Target, an Enterobacteriaceae protein of the nuclear transport factor 2 family: MNTVSANLVIVRNEWYNAFYYADTEQLAYLQTEWFLSTNGQKFLTKEIQLKRILENKENIVKLKRSESDLQIREFKNIACVTGRAAIHDGDNITQTNFIENWIKINGKWKIQFISFESE

Starting binder, a nanobody: QVQLVESGGGLVQAGGSLRLSCGASGTDFSKYKMGWYRQASGKQRELVASITSKGSTDYADSVKGRFTISRDNAKNTVYLQMNSLKPEDTAVYYCKALLITPVFVYDYWGQGTQVTVSS

Modelled complex:
């Protein structure tokens, strides 16, 4: 039986909370060293992502996220999570499709990749 | 290559008006939150005005009622109309484009345009 902190759903929630609080230490802990993200046009490495989060803290902490159509495909040490998200910035709502790839290292889930596509 | 280029700065007497423009190229900025920031000599850079992709605006208290931000997505351009200028509005004005999806922060800055308001 996995501990609560090792459960993928719990770790996913911690990772998103860390983003919306601009907690880059917690983000770095929950991401692999090779973490990569993309919007289909460009890739951001872990270092660049964390720097931009700190530089934009005032905008990020105002955002709210909801998700729907969540599908989790979990294997022993790899998981893929797909779904739709709505990001609220005041009255502005951005819809996006996402794919997350998680890997278990030494019994702990870490995210290694995320991609987005906006409608 | 992606660029933001500001124009329309200059010297103006107190009580006068200027219109700043920020031309964007290299990608479609219609999904981006656009903003104007300013930095007076010896001070921290501060937000002046922002406009979401759907047109919702926000203003610093010091410029409310005097400045108006607008955008023309077809021309990939954002504007700042500055009326009733005061000497304290003297600063370098920067255009910023921001797109945030969790945990992807994508930002661009212009090089700035000087606005000088004489008494």
């Amino acid at each position: 039986m996995n501990t609560v902190s090792a459960n993928l759903v719990i770790v996913r929630n911690e990772w998103y909370n860390a983003f919306y609080y601009a907690d880059t230490e917690q983000l770095a802990y929950l991401q692999t060293e090779w973490f990569l993200s993309t919007n289909g046009q460009k890739f951001l490495t872990k270092e660049i992502q964390l720097k931009r989060i700190l530089e934009n803290k005032e905008n990020i902490v105002k955002l709210k996220r909801s998700e729907s159509d969540l599908q989790i495909r979990e294997f022993k040490n790899i998981a893929c999570v797909t779904g739709r998200a709505a990001i609220h910035d005041g009255d502005n709502i951005t819809q996006t499709n996402f794919i997350e790839n998680w890997i278990k290292i030494n019994g702990k889930w870490k995210i290694q990749f995320i991609s987005f596509e906006s409608e | 290559q992606v660029q933001l280029v500001e124009s329309g700065g200059g010297l103006v007497q107190a009580g006068g008006s200027l219109r700043l423009s920020c031309g964007a190229s290299g990608t479609d900025f219609s999904k981006y939150k656009m903003g104007w920031y300013r930095q007076a000599s010896g001070k921290q850079r501060e937000l002046v005005a922002s406009i979401t992709s759907k047109g919702s605006t926000d203003y610093a208290d010091s410029v409310k009622g005097r400045f108006t931000i607008s955008r023309d997505n077809a021309k990939n351009t954002v504007y700042l109309q500055m009326n009733s200028l005061k000497p304290e509005d003297t600063a370098v004005y920067y255009c910023k484009a921001l797109l945030i999806t969790p945990v992807f922060v994508y930002d661009y800055w212009g090089q700035g345009t000087q606005v000088t308001v004489s008494s």

Numbering runs sequentially along each chain, not by an antibody scheme. Structures and binding outcomes alike are computed from modelled complexes, not measured.

The binder's CDR3 lies between the target's helices and strands. Binder residues I100 to V105 meet a largely hydrophobic surface that includes target W15, F19, Y20, L63 and F116, bordered by polar K42, R52, E55, N56 and N59. CDR2 touches target N92. Each round alters the template, the best design so far.

## Round 1: Y106E

Relative to the template, Y106E strengthens the predicted association. The tyrosine rests against target K42 and L44, whereas glutamate hydrogen-bonds to target N39. A polar partner may suit this edge better than a ring, even though binder P102 and V103 lose contacts. The change is kept.

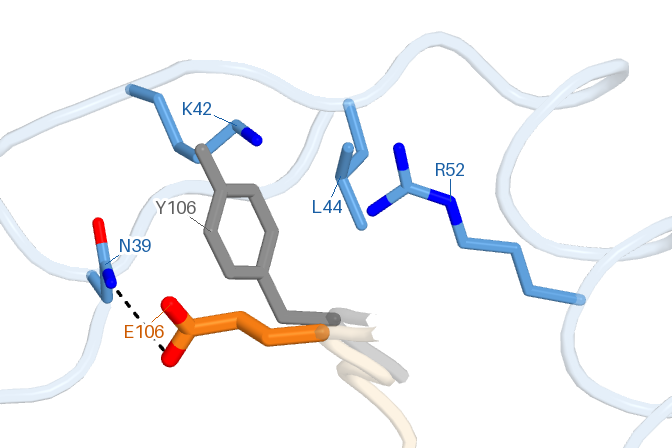
Y106E beside target N39, K42, L44 and R52, with the old side chain gray, the new one orange and target residues blue. The close-ups each come from a single predicted structure, whose polar contacts are dashed; only those that persist from model to model count as bonds in the text.

## Round 2: P102L + D107Q

When P102L + D107Q is introduced, predicted binding improves. Proline touches target F19 and I87; leucine reaches Y16, R65, I87, F98 and F116, and its backbone hydrogen-bonds to Y20. Glutamine gives up the salt bridge to target R52 but turns a like-charge encounter with E55 into a hydrogen bond. Either fuller packing or relieved repulsion could be responsible. Both changes enter the template.

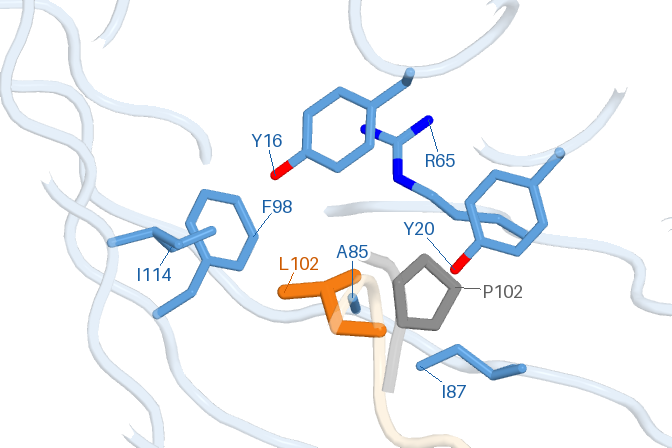
P102L among target Y16, Y20, R65, I87 and F98.

## Round 3: L98F

What L98F does to predicted binding is reduce it. Both side chains lie against target N56 and N59, but binder I100 now loses N59, suggesting that the ring disturbs its neighbour. Leucine stays.

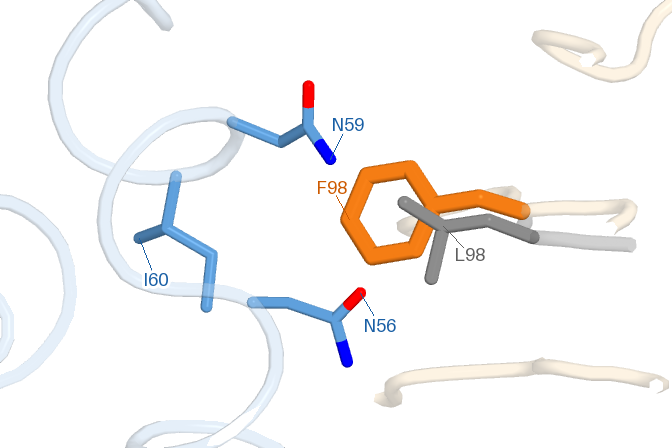
L98F beside target N56, N59 and I60.

## Round 4: V105R + Q107Y

With V105R + Q107Y in place, predicted binding is far weaker, and no reliable pose emerges. In the template, valine sits against target F19 and R52, and glutamine hydrogen-bonds to E55 and N56. Arginine would bring bulk and positive charge next to R52, and tyrosine might disrupt those bonds, but without a pose this is conjecture. Neither is kept.

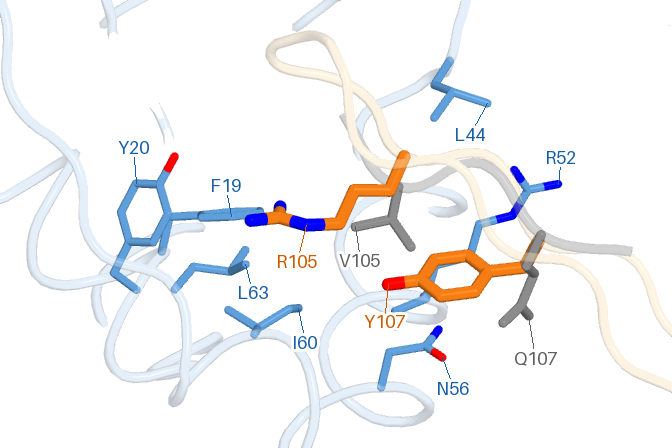
V105R + Q107Y laid onto the earlier design's pose, near target F19, R52 and N56.

## Round 5: L102Q + Q107D

Quick pass on L102Q + Q107D: seems binding-neutral in the prediction. Glutamine keeps target F98 and F116 while trading Y16 and I87 for hydrogen bonds to R65 and T96. Aspartate restores both the attraction to target R52 and the repulsion from E55. The pocket around binder position 102 apparently accepts a polar group, though the changes could offset each other. The template stands.

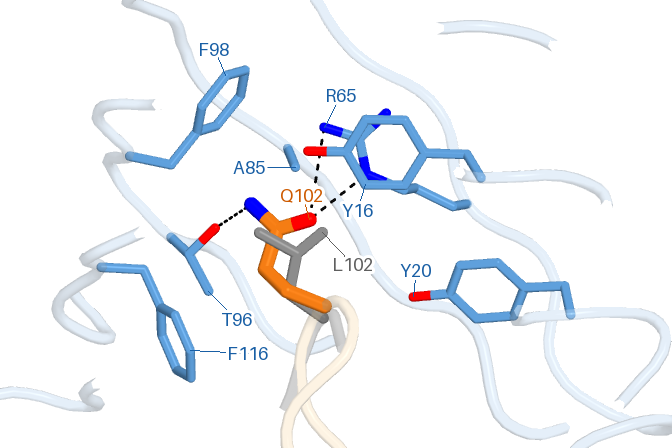
L102Q among target Y16, Y20, R65, T96, F98 and F116.

## Round 6: D58E + L99R + F104M

The binder with D58E + L99R + F104M is predicted to outbind the template. Binder D58 and L99 have no lasting target contact; glutamate now grazes target K62, and arginine hydrogen-bonds to the backbone of E119, which binder K31 also meets. Flexible methionine keeps phenylalanine's contacts with target T38, N39, K42, L44 and F116, losing S37. This round cannot apportion the gain, and all three carry forward.

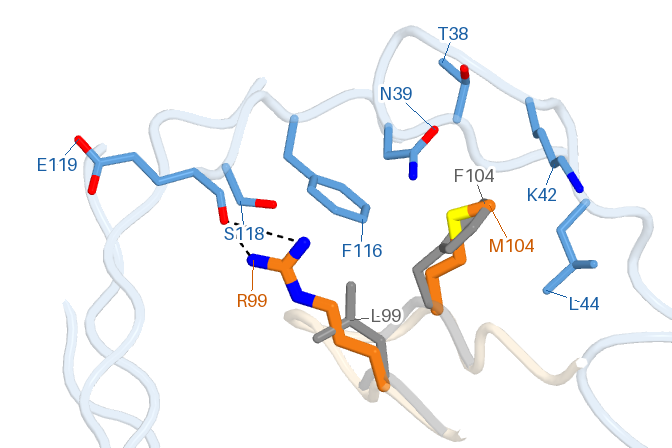
F104M and L99R with target N39, K42, L44, F116 and E119.

## Round 7: R99L

Relative to the template, R99L does not alter the predicted association. Target E119 loses both the arginine's hydrogen bond and its contact with binder K31. These appear dispensable, so arginine alone probably does not explain the previous gain. R99 remains.

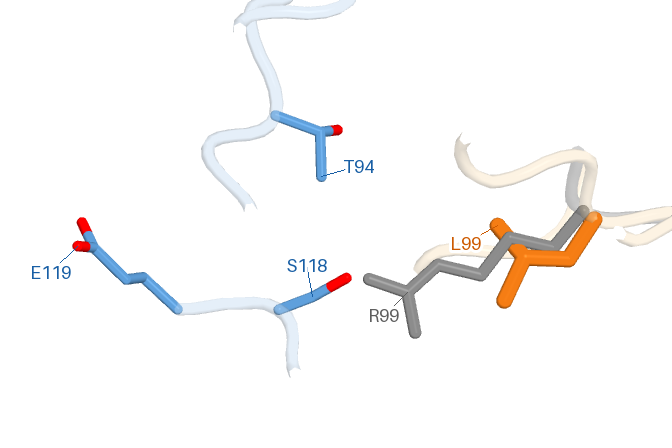
R99L near target T94, S118 and E119.

## Round 8: L98V + R99Y + M104Y

When L98V + R99Y + M104Y is introduced, predicted binding weakens. Shorter valine keeps target N56 but loses N59. Y99 gives up E119 and only brushes target T94 and S118, while Y104 covers much of methionine's patch and hydrogen-bonds to the target K42 backbone. Since arginine seems dispensable, the shortened side chain at 98 or the hydroxyl-bearing ring at 104 may be the cost. All are dropped.

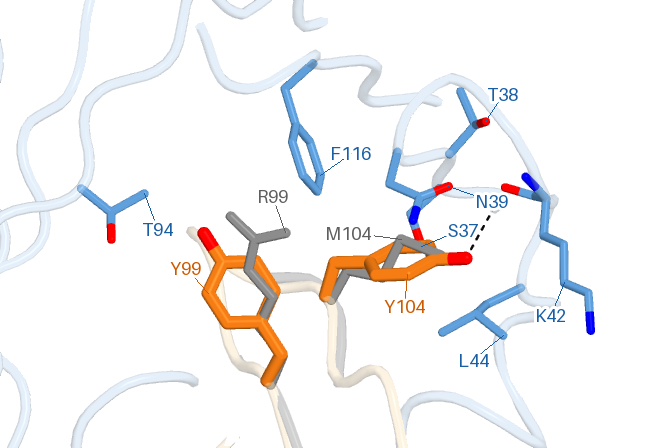
M104Y and R99Y with target S37, N39, K42, L44, T94 and F116.

## Round 9: L98F

What L98F does to predicted binding in the current template is reduce it sharply. Like leucine, the ring meets target N56 and N59, and binder M104 loses target K42. The contacts do not explain so large a drop, but phenylalanine again looks a poor fit against this helix. Leucine stays.

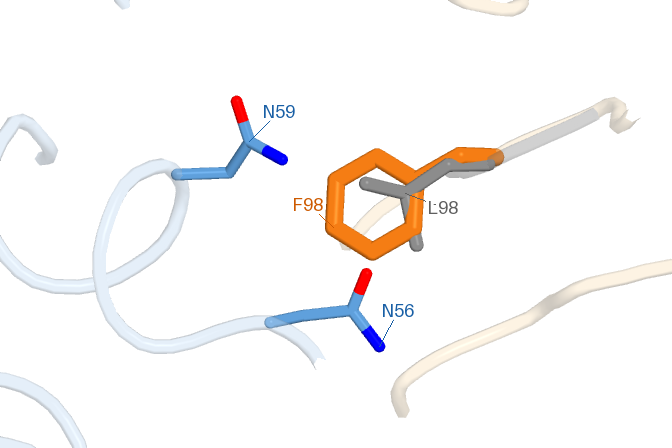
L98F against target N56 and N59.

## Round 10: E106D

With E106D in place, predicted binding is about the same as for the template. The shorter acid exchanges the hydrogen bond to target N39 for a salt bridge with K42, apparently an even trade. Glutamate remains.

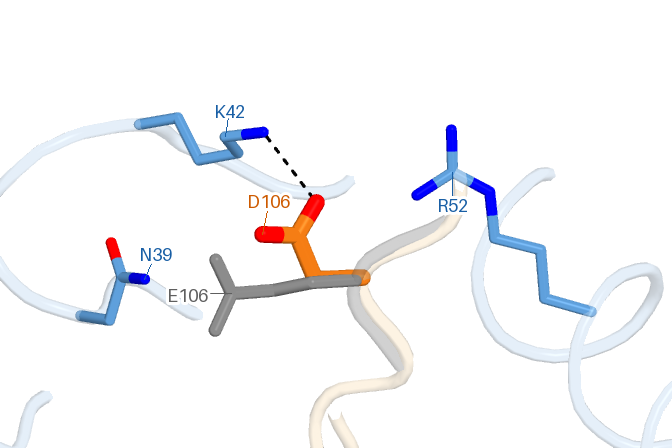
E106D near target N39, K42 and R52.

## Round 11: S53L + Y108L

Quick pass on S53L + Y108L: no apparent effect on predicted binding. Serine's hydrogen bond to target N92 becomes a glancing contact, and tyrosine's bond to target K42 disappears. Such peripheral bonds may be worth little when water can replace them. The template is unchanged.

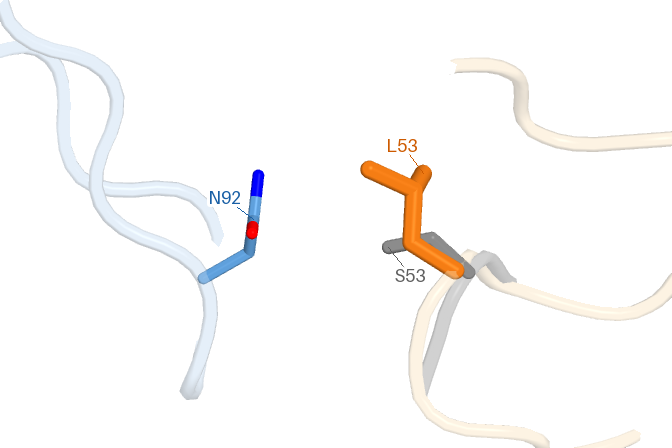
S53L beside target N92.

## Round 12: K54H + V103W + E106Y

The binder with K54H + V103W + E106Y is predicted to underperform the template by a wide margin. Histidine leaves target N92 and skims D91, while tyrosine keeps the bond to N39. Tryptophan retains target W15, F19 and I114, loses Y16 and extends to L27 and I53. Meanwhile binder T101 loses target F116, and L102 loses its backbone bond to Y20. The large ring may displace the loop, though undoing the favourable change of round 1 could also contribute. None is kept.

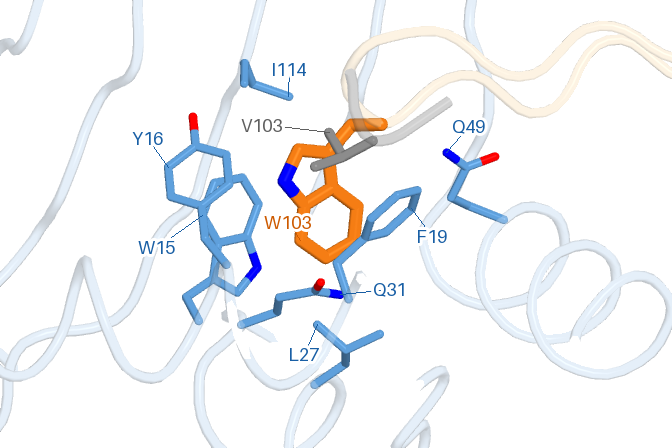
V103W among target W15, Y16, F19, L27, Q49 and I114.

## Round 13: S53L

Relative to the template, S53L alone leaves the predicted association unaltered. The hydrogen bond to target N92 again gives way to a faint touch, suggesting that neither change in round 11 matters much. Serine stays.

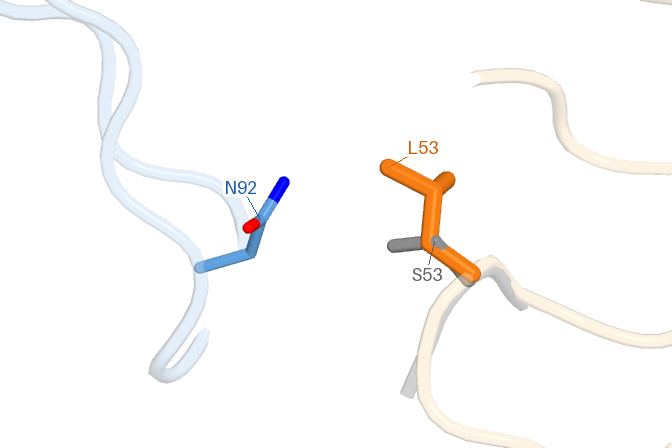
S53L next to target N92.

## Round 14: L102I

When L102I is introduced, predicted binding is left essentially unchanged. Isoleucine keeps target Y16, F98, F116 and the backbone bond to Y20, swapping I114 for A85 and T96. The pocket seems to accept either branching pattern. Leucine remains.

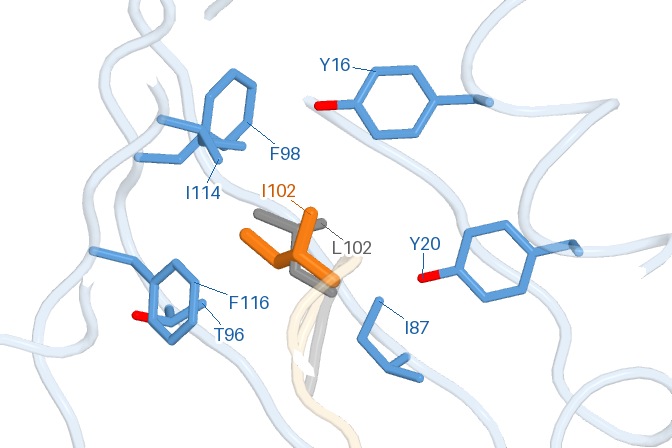
L102I among target Y16, Y20, T96, F98, I114 and F116.

## Round 15: T101V + L102F + V105T

What T101V + L102F + V105T does to predicted binding is reduce it. V101 loosens threonine's contact with target F116. Phenylalanine adds target A85, I87 and T96 to leucine's partners, but T105 loses target F19, and binder V103 loses its backbone bond to Q49. Crowding at 102 or a hydroxyl in place of nonpolar packing at 105 could each be responsible. The template stands.

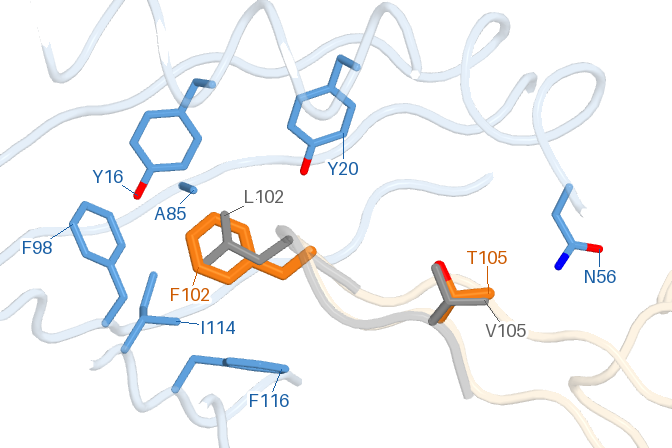
L102F and V105T with target Y16, Y20, N56, A85, F98 and F116.

## Round 16: T101P + M104F

With T101P + M104F in place, predicted binding is about level with the template. Proline rests on target F116 as threonine does, and phenylalanine regains S37 while releasing K42. Unless proline compensates, methionine has no clear advantage, leaving the source of round 6's gain unresolved. Neither change is adopted.

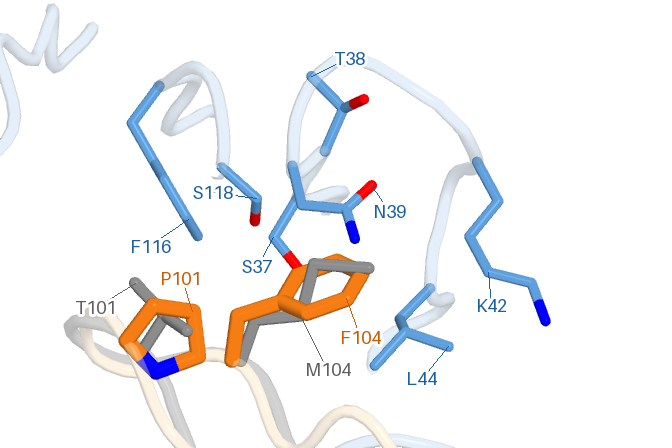
M104F and T101P with target S37, N39, K42, L44 and F116.

## Round 17: K96S + I100L + M104L

Quick pass on K96S + I100L + M104L: seems to hurt predicted binding badly. Serine loses lysine's hydrogen bond to target N56, L100 loses isoleucine's contact with F19, and L104 trades K42 for S37. Binder Q107 also lets go of target R52 and E55. The loop's hold on the helices may be loosening, though no single change can be blamed. All are dropped.

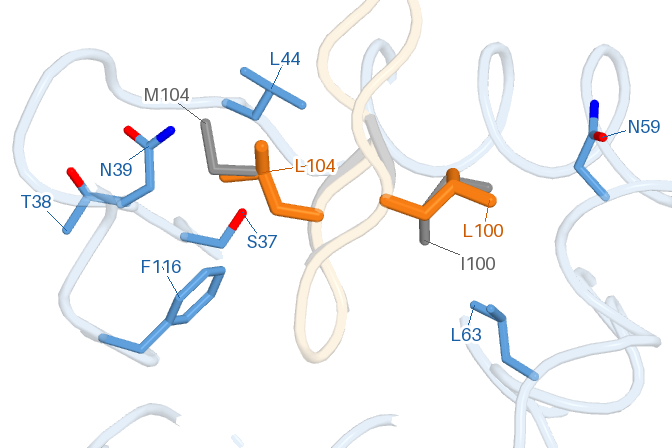
M104L and I100L with target S37, N39, L44, N59, L63 and F116.

## What this target wants

The best design is that of round 6, with D58E + L99R + P102L + F104M + Y106E + D107Q, and its confidently modelled complex is predicted to bind far better than the start.

Final binder: QVQLVESGGGLVQAGGSLRLSCGASGTDFSKYKMGWYRQASGKQRELVASITSKGSTEYADSVKGRFTISRDNAKNTVYLQMNSLKPEDTAVYYCKALRITLVMVEQYWGQGTQVTVSS

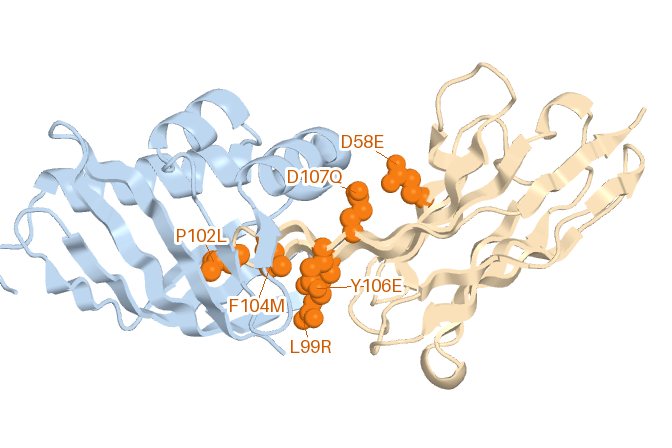
The final complex, target pale blue and binder pale orange, with side chains that differ from the start as orange spheres.

The predictions favor a CDR3 that sets moderately sized nonpolar side chains against target Y16, F19, F98 and F116. On the binder, that means isoleucine at 100, valine at 103 and 105, and leucine or isoleucine at 102, where glutamine also appears tolerated. Methionine or phenylalanine at 104 covers the patch around target L44.

At the polar border, they favor binder L98 and K96 against target N56, an acid at 106 facing target N39 or K42, and glutamine, or perhaps aspartate, at 107. Binder positions 53, 99 and 108 look permissive.

The clearest thing to avoid is phenylalanine at binder position 98. Large rings at 102, 103 or 107, arginine or threonine at 105, and a shortened side chain at 96 are also suspect, though each is tested only alongside other changes.